Side-chain swaps in a nanobody against a KilA-N domain protein

The target was a KilA-N DNA-binding domain-containing protein from Rhodobacterales, and the sequence used may be just one domain of it. The site was a mostly helical surface, taking in the start of the chain and a stretch near its middle. The structures and binding effects described here all came from computer prediction, and none was measured.

Target sequence: MSAAKFGRSVGLRDHGGFIALIEAGHVSAIRQKNPKTGRQQYWLSEEEIASFHGRFVTLTTLSNETGHHRNTLKSLLEASRVARFSQDDRDFGANFLREEAIAALQ

Starting nanobody: EVQLVESGGGLVQAGESLRLSCAASGSSGFFVIMGWYRQPPGKQREGVAAIYYLDVTEYAESVKGRFAISKANAKNTVYLQMNSLRPEDTAVYYCKVNDLDRAYWGQGTQVTVSS

The two are predicted to dock like this:
Amino acid sequence: MSAAKFGRSVGLRDHGGFIALIEAGHVSAIRQKNPKTGRQQYWLSEEEIASFHGRFVTLTTLSNETGHHRNTLKSLLEASRVARFSQDDRDFGANFLREEAIAALQ
Amino acid sequence: EVQLVESGGGLVQAGESLRLSCAASGSSGFFVIMGWYRQPPGKQREGVAAIYYLDVTEYAESVKGRFAISKANAKNTVYLQMNSLRPEDTAVYYCKVNDLDRAYWGQGTQVTVSS
Repeated sequence: MSAAKFGRSVGLRDHGGFIALIEAGHVSAIRQKNPKTGRQQYWLSEEEIASFHGRFVTLTTLSNETGHHRNTLKSLLEASRVARFSQDDRDFGANFLREEAIAALQ
Repeated sequence: EVQLVESGGGLVQAGESLRLSCAASGSSGFFVIMGWYRQPPGKQREGVAAIYYLDVTEYAESVKGRFAISKANAKNTVYLQMNSLRPEDTAVYYCKVNDLDRAYWGQGTQVTVSS
């Protein structure tokens, strides 16, 4: 699956979101230059997609997993002081470490 | 331990249809990926179709427009509807699922398409 398609499916933006996770080294992806355009393209294997779900949740995926509305999840995570996953004062959208998010909902 | 039970394979004529089923049992299954692979005679196993947990689907080019993947989450079951079957679709078909930790494989079901 293309990284752009996957990132949108889990509710992350392309810019400053899922592609940024890959470029920061938090998600492994296959890099390939398009020979016609010269642009770099990112592709995810099933293993890389499963690895993302094992490490992270988004508000979109967590809402689907738990049945809670996104606003309820946001309030629960804030009350438990679980922040968006970030690096160098930059987050990657509504993306969280799975272990922290799941612990906050217990 | 997750166990996969495939069904729906068999012998059919070219142009006919089959529906494969794969039921997962043995634990509460939160599966982030469910899919089908096949191994044609004398060839390597290849991907056929996958469904991701937010219902995003992918297909091999050779089956697009003929095969449809679906799932029933309440039953932890993935299906493959195979229409307009061709002799080159003859293979052992394997169910594969991924939970958060690992991949699980079915035992395989034979599909044979005679001309």

Residues are numbered sequentially along each chain, without an antibody numbering scheme. In the starting model, the nanobody met the target with all three of its binding loops: Phe30, Val32 and Ile33 in CDR1, Tyr52, Tyr53, Leu54, Val56 and Glu58 in CDR2, and Lys96 and Leu100 in CDR3. Framework residue Tyr37 added a hydrogen bond to the target's Glu46. A script chose the swaps, and each variant was built on, and compared with, the best design so far, which we will call the incumbent.

1. We began with lysine in place of Tyr52, a CDR2 residue that rested against the target's Met1 and Ile49. The swap was predicted to weaken binding greatly, and we kept the starting design. The variant could not be placed on the target with confidence. Methionine and isoleucine offer a greasy surface, which probably suited a broad ring much better than a flexible chain ending in a charge.

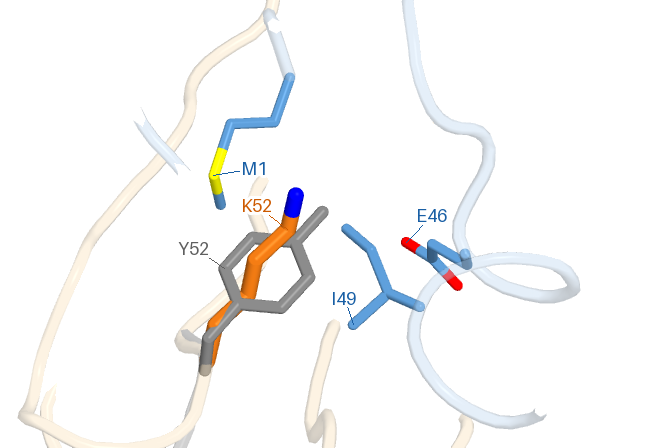
Lysine in place of Tyr52, laid onto the earlier design's pose, with the old side chain gray, the new one orange and the target's Met1, Glu46 and Ile49 blue. The close-ups each come from a single predicted structure, whose polar contacts are dashed; only those that persist from model to model count as bonds in the text.

2. In CDR1, serine went in place of Val32, which touched the target's Ala50 and His53. This was computed to be highly unfavorable, so valine stayed. No reliable pose emerged. Serine is smaller and polar, and it likely gave up the snug nonpolar contact that valine made with this helix.

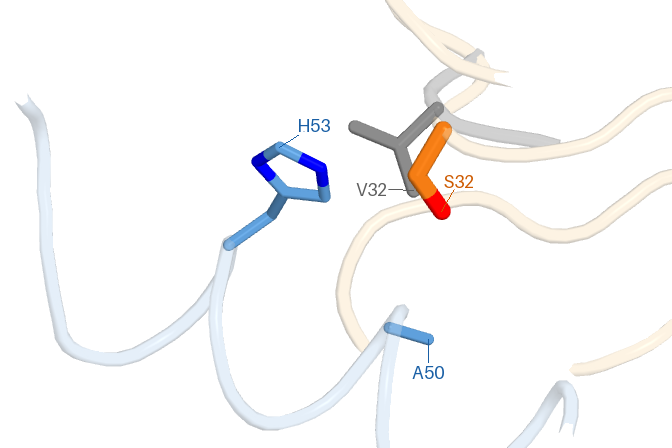
Serine in place of Val32, with the target's Ala50 and His53.

3. This variant carried phenylalanine in place of Tyr52 and glutamine in place of Leu100. The tyrosine lay against the target's Met1 and Ile49, and the leucine, in CDR3, against its His53 and Arg98. Predicted binding was essentially unchanged, and neither swap was adopted. Phe52 held the same partners, while Gln100 touched the target's His53 and Gly54 but no longer Arg98. The binder's Tyr53 also gained a hydrogen bond to the target's Glu65 and lost contact with Asn64. The hydroxyl of Tyr52 seemed dispensable, although the two swaps could have offset each other.

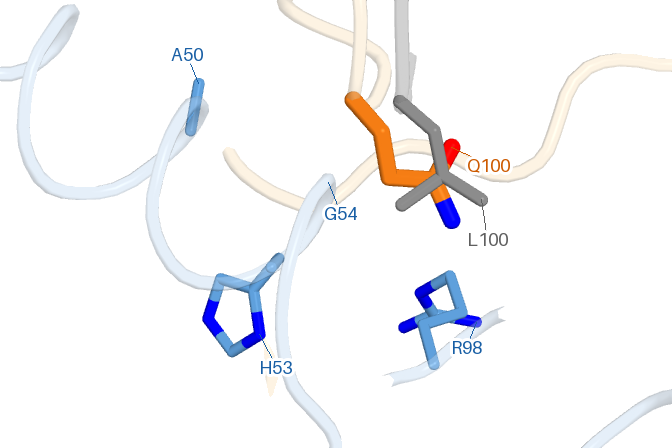
Glutamine in place of Leu100, with the target's Ala50, His53, Gly54 and Arg98.

4. Next came asparagine in place of Tyr53 and phenylalanine in place of Leu100. Tyr53 spanned the target's His53, Thr61, Asn64 and Glu65 and hydrogen-bonded to the backbone of Thr61, while Leu100 met the target's His53 and Arg98. Together the swaps were predicted to strengthen binding, and this variant became the incumbent. Asn53 touched only the target's His53, Phe100 added Gly54 to the leucine's partners, and the binder's Leu54 now reached the target's Thr60. The new ring may have covered its patch better, or the smaller asparagine may have let CDR2 settle. Neither swap could be credited alone.

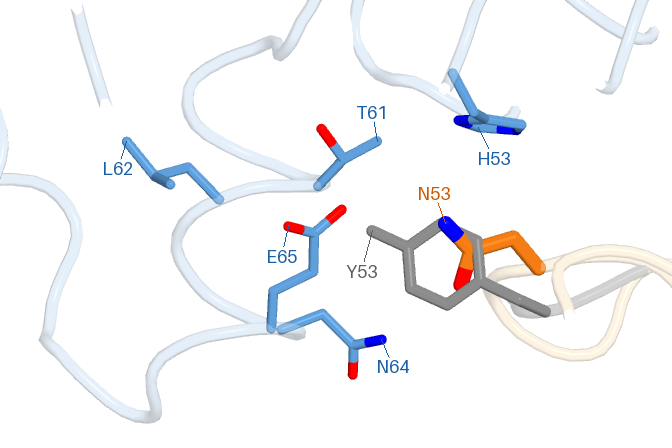
Asparagine in place of Tyr53, with the target's His53, Thr61, Leu62, Asn64 and Glu65.

5. Glutamine was tried in place of Leu54, the CDR2 residue lying against the target's Thr60 and Asn64. It was expected to hurt badly, and the incumbent stood. The prediction gave no trustworthy arrangement of the two proteins. Although threonine and asparagine are polar, leucine may have been using their carbon atoms as a resting surface, a job for which an amide is less suited.

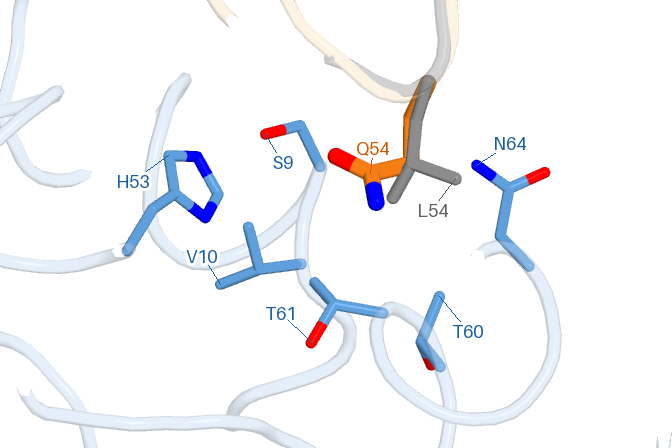
Glutamine in place of Leu54, laid onto the earlier design's pose, with the target's Ser9, Val10, His53, Thr60, Thr61 and Asn64.

6. We then had histidine in place of Tyr52, which in this incumbent touched the target's Met1, Glu46 and Ile49. A large loss of binding was predicted, and tyrosine remained. The complex could not be modelled convincingly. Histidine is aromatic, but smaller and more polar than tyrosine or phenylalanine, so the patch apparently needed a hydrophobic face as well as a ring.

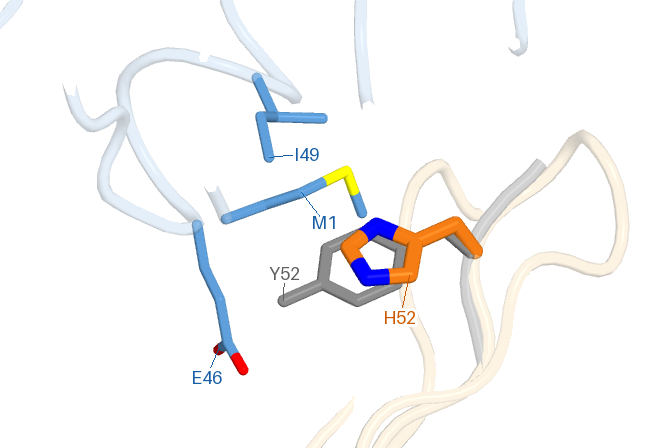
Histidine in place of Tyr52, laid onto the earlier design's pose, with the target's Met1, Glu46 and Ile49.

7. Tryptophan in place of Leu54 changed the residue facing the target's Thr60 and Asn64. The swap was computed to be unfavorable and was set aside. Trp54 touched the target's Phe6, Ser9, Val10, His53 and Asn64 and hydrogen-bonded to Ser9. Meanwhile, the binder's Val32 lost the target's Ala50, and the binder's Asn53 lost the target's His53. The bulky ring plausibly found its new partners by pushing its neighbors out of position.

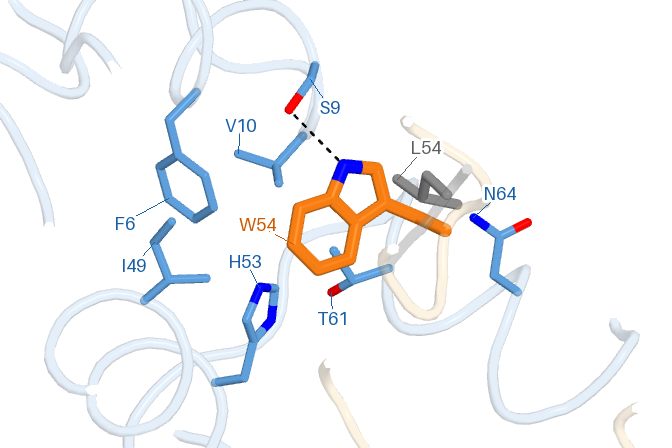
Tryptophan in place of Leu54, with the target's Phe6, Ser9, Val10, Ile49, His53, Thr61 and Asn64.

8. Two CDR1 swaps came together, tryptophan in place of Val32 and lysine in place of Ile33. The valine sat against the target's Ala50 and His53, and the isoleucine against its Glu46 and Ile49. The pair was predicted to weaken binding severely, and both were dropped. There was no dependable pose to inspect. Tryptophan may have been too large, or lysine may have spoiled the nonpolar contact with Ile49 despite the nearby glutamate, and this variant could not tell us which.

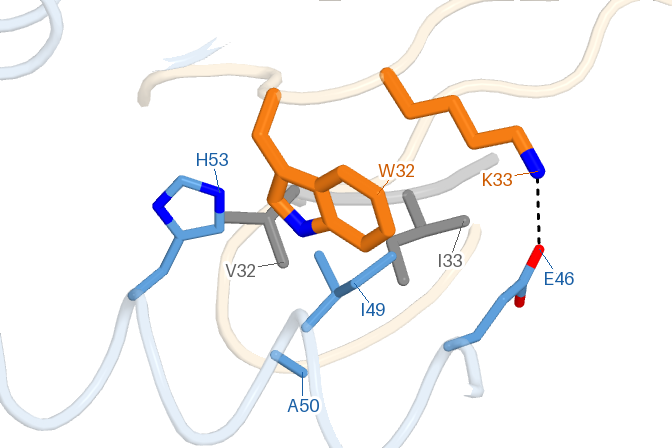
Tryptophan in place of Val32 and lysine in place of Ile33, with the target's Glu46, Ile49, Ala50 and His53.

9. Isoleucine went in place of Thr57, a CDR2 residue whose backbone hydrogen-bonded to the target's Lys5. The computed effect was neutral, and threonine was retained. Ile57 only grazed Lys5. Because the original contact ran through the backbone, the side chain probably had little to contribute either way.

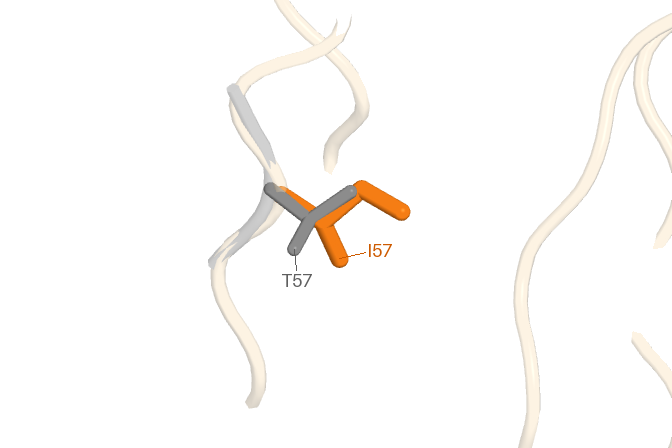
Isoleucine in place of Thr57, with no target residue close enough to be drawn.

10. One position along, tryptophan was put in place of Glu58, which leaned on the target's Met1. This was expected to hurt a great deal, and it was not kept. The nanobody found no convincing position on the target. A large ring might have crowded the start of the target chain, and the swap also removed a negative charge near its Lys5.

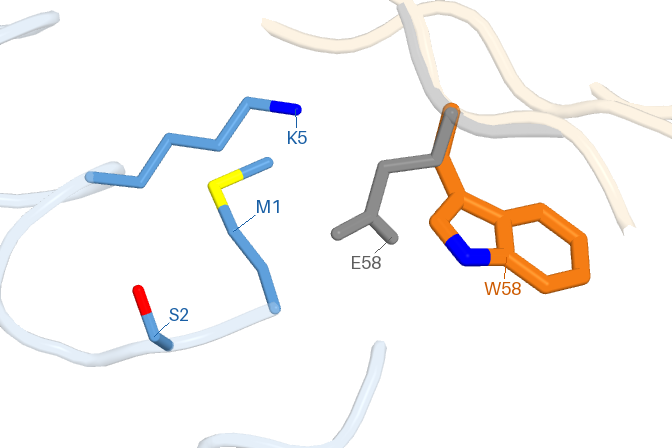
Tryptophan in place of Glu58, laid onto the earlier design's pose, with the target's Met1, Ser2 and Lys5.

11. In CDR3, histidine was tried in place of Lys96, which formed a salt bridge with the target's Glu46. The prediction was for much weaker binding, so lysine stayed. Any pose was too uncertain to interpret. Histidine is shorter than lysine and mostly uncharged at neutral pH, and it presumably could not maintain the bridge.

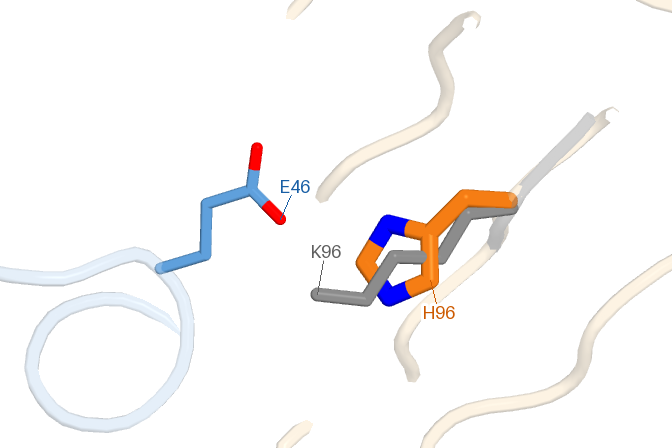
Histidine in place of Lys96, laid onto the earlier design's pose, with the target's Glu46.

12. This variant combined leucine in place of Val32 with arginine in place of Asn98. Val32 touched the target's Ala50 and His53, while Asn98, in CDR3, only brushed its Glu46 and Ala50. The combination was computed to be unfavorable and was discarded. Leu32 kept the valine's partners, and the binder's new Arg98 lay against Ala50 without forming a salt bridge. In CDR2, Val56 gained contact with the target's Lys5, but Asn53 lost the target's His53. Extra bulk around Ala50 may have shifted the fit, though either swap could have been responsible.

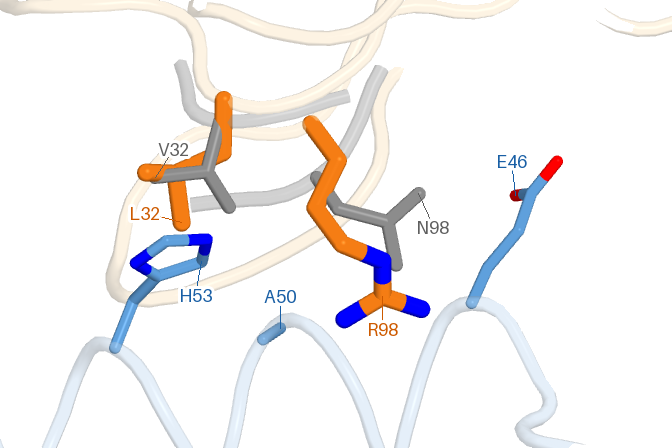
Leucine in place of Val32 and arginine in place of Asn98, with the target's Glu46, Ala50 and His53.

13. Aspartate went in place of the binder's Asn53, which touched the target's His53. The swap was expected to help, and it gave us a new incumbent. Asp53 made a hydrogen bond to the target's Asn64, while also sitting close to the like-charged Glu65. A carboxylate is a strong hydrogen-bond acceptor, and that may have outweighed the repulsion.

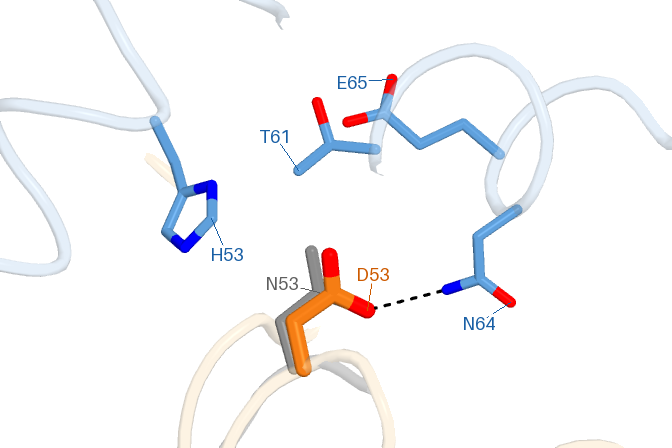
Aspartate in place of Asn53, with the target's His53, Thr61, Asn64 and Glu65.

14. Arginine was tested in place of Leu54, still resting on the target's Thr60 and Asn64. It was computed to be strongly unfavorable, and leucine stayed. No credible complex was obtained. Taken with glutamine and tryptophan, this suggested that the position needed a nonpolar side chain of moderate size.

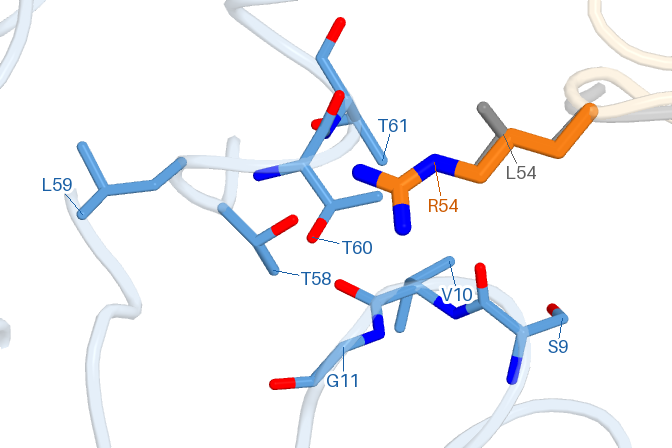
Arginine in place of Leu54, laid onto the earlier design's pose, with the target's Ser9, Val10, Gly11, Thr58, Leu59, Thr60 and Thr61.

15. Histidine in place of Tyr52 came up again, now beside Asp53, with the tyrosine contacting the target's Met1 and Ile49. Binding was predicted to weaken sharply, and the incumbent held. As before, the pose was unreliable. Seeing this in two backgrounds supported the inference that a small polar ring fitted the nonpolar patch poorly.

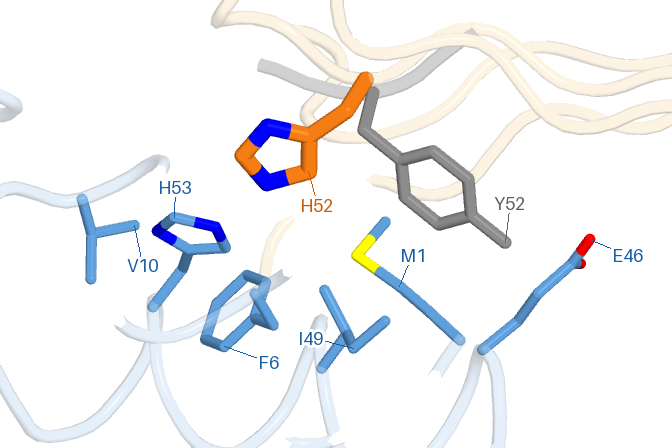
Histidine in place of Tyr52, laid onto the earlier design's pose, with the target's Met1, Phe6, Val10, Glu46, Ile49 and His53.

16. Back in CDR1, leucine went in place of Phe30, which lay against the target's Glu65. This was predicted to strengthen binding, and the variant took over as incumbent. Leu30 kept that contact, and elsewhere the binder's Glu58 gained a salt bridge with the target's Lys5. The smaller side chain may have let the nanobody seat itself a little differently, but the local contacts did not explain the gain.

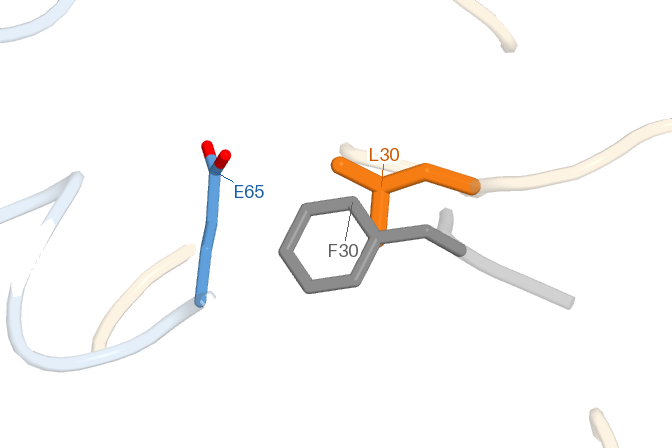
Leucine in place of Phe30, with the target's Glu65.

17. Asparagine was put back in place of Asp53, which touched the target's His53, hydrogen-bonded to its Asn64 and sat near its Glu65. The reversal was expected to hurt substantially, so aspartate was kept. Asn53 preserved both the His53 contact and the hydrogen bond, but the salt bridge from the binder's Glu58 to the target's Lys5 disappeared. The hydrogen bond alone therefore could not account for aspartate's advantage. Its charge may have helped to position the loop, though the contacts left the size of the loss largely unexplained.

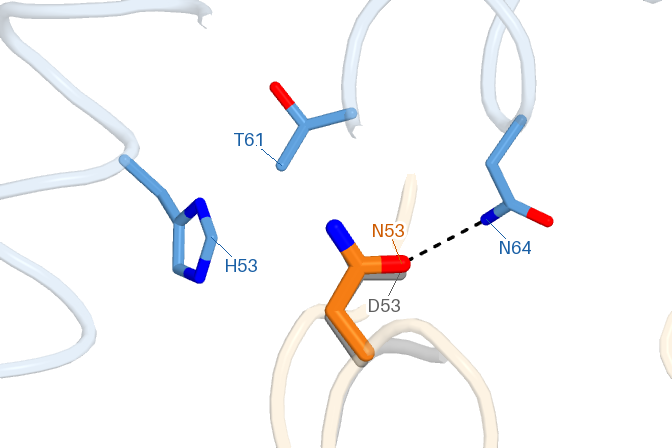
Asparagine in place of Asp53, with the target's His53, Thr61 and Asn64.

The best design overall was variant 16, carrying leucine in place of Phe30, aspartate in place of Tyr53 and phenylalanine in place of Leu100. It was predicted to bind far more strongly than the starting nanobody, and its interface was modelled with confidence.

Final nanobody: EVQLVESGGGLVQAGESLRLSCAASGSSGLFVIMGWYRQPPGKQREGVAAIYDLDVTEYAESVKGRFAISKANAKNTVYLQMNSLRPEDTAVYYCKVNDFDRAYWGQGTQVTVSS

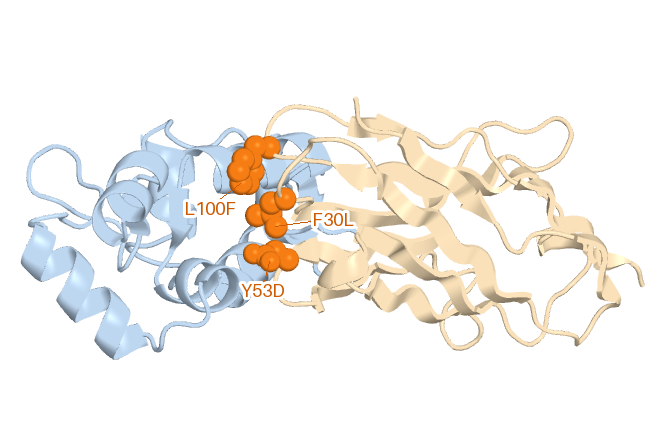
The whole final complex, with the target pale blue, the binder pale orange and the side chains that differ from the start as orange spheres.

So what did this target want from a binder? The predictions favored nonpolar side chains of the right size: a large hydrophobic ring at binder position 52 over the target's Met1 and Ile49, valine at 32 against its Ala50 and His53, and leucine at 54 against its Thr60 and Asn64. Leucine was preferred to phenylalanine at 30. The binder's Ile33 and Phe100 belonged to the favored design too, though neither was tested in isolation.

Around these, the predictions favored particular charges: the binder's Lys96 paired with the target's Glu46 and Glu47, its Glu58 with the target's Lys5, and aspartate over asparagine at 53, facing the target's Asn64. They argued against lysine or histidine at 52, serine at 32, polar or oversized side chains at 54, histidine at 96 and tryptophan at 58. Added bulk around position 32 also looked risky, although it was only tried alongside other swaps.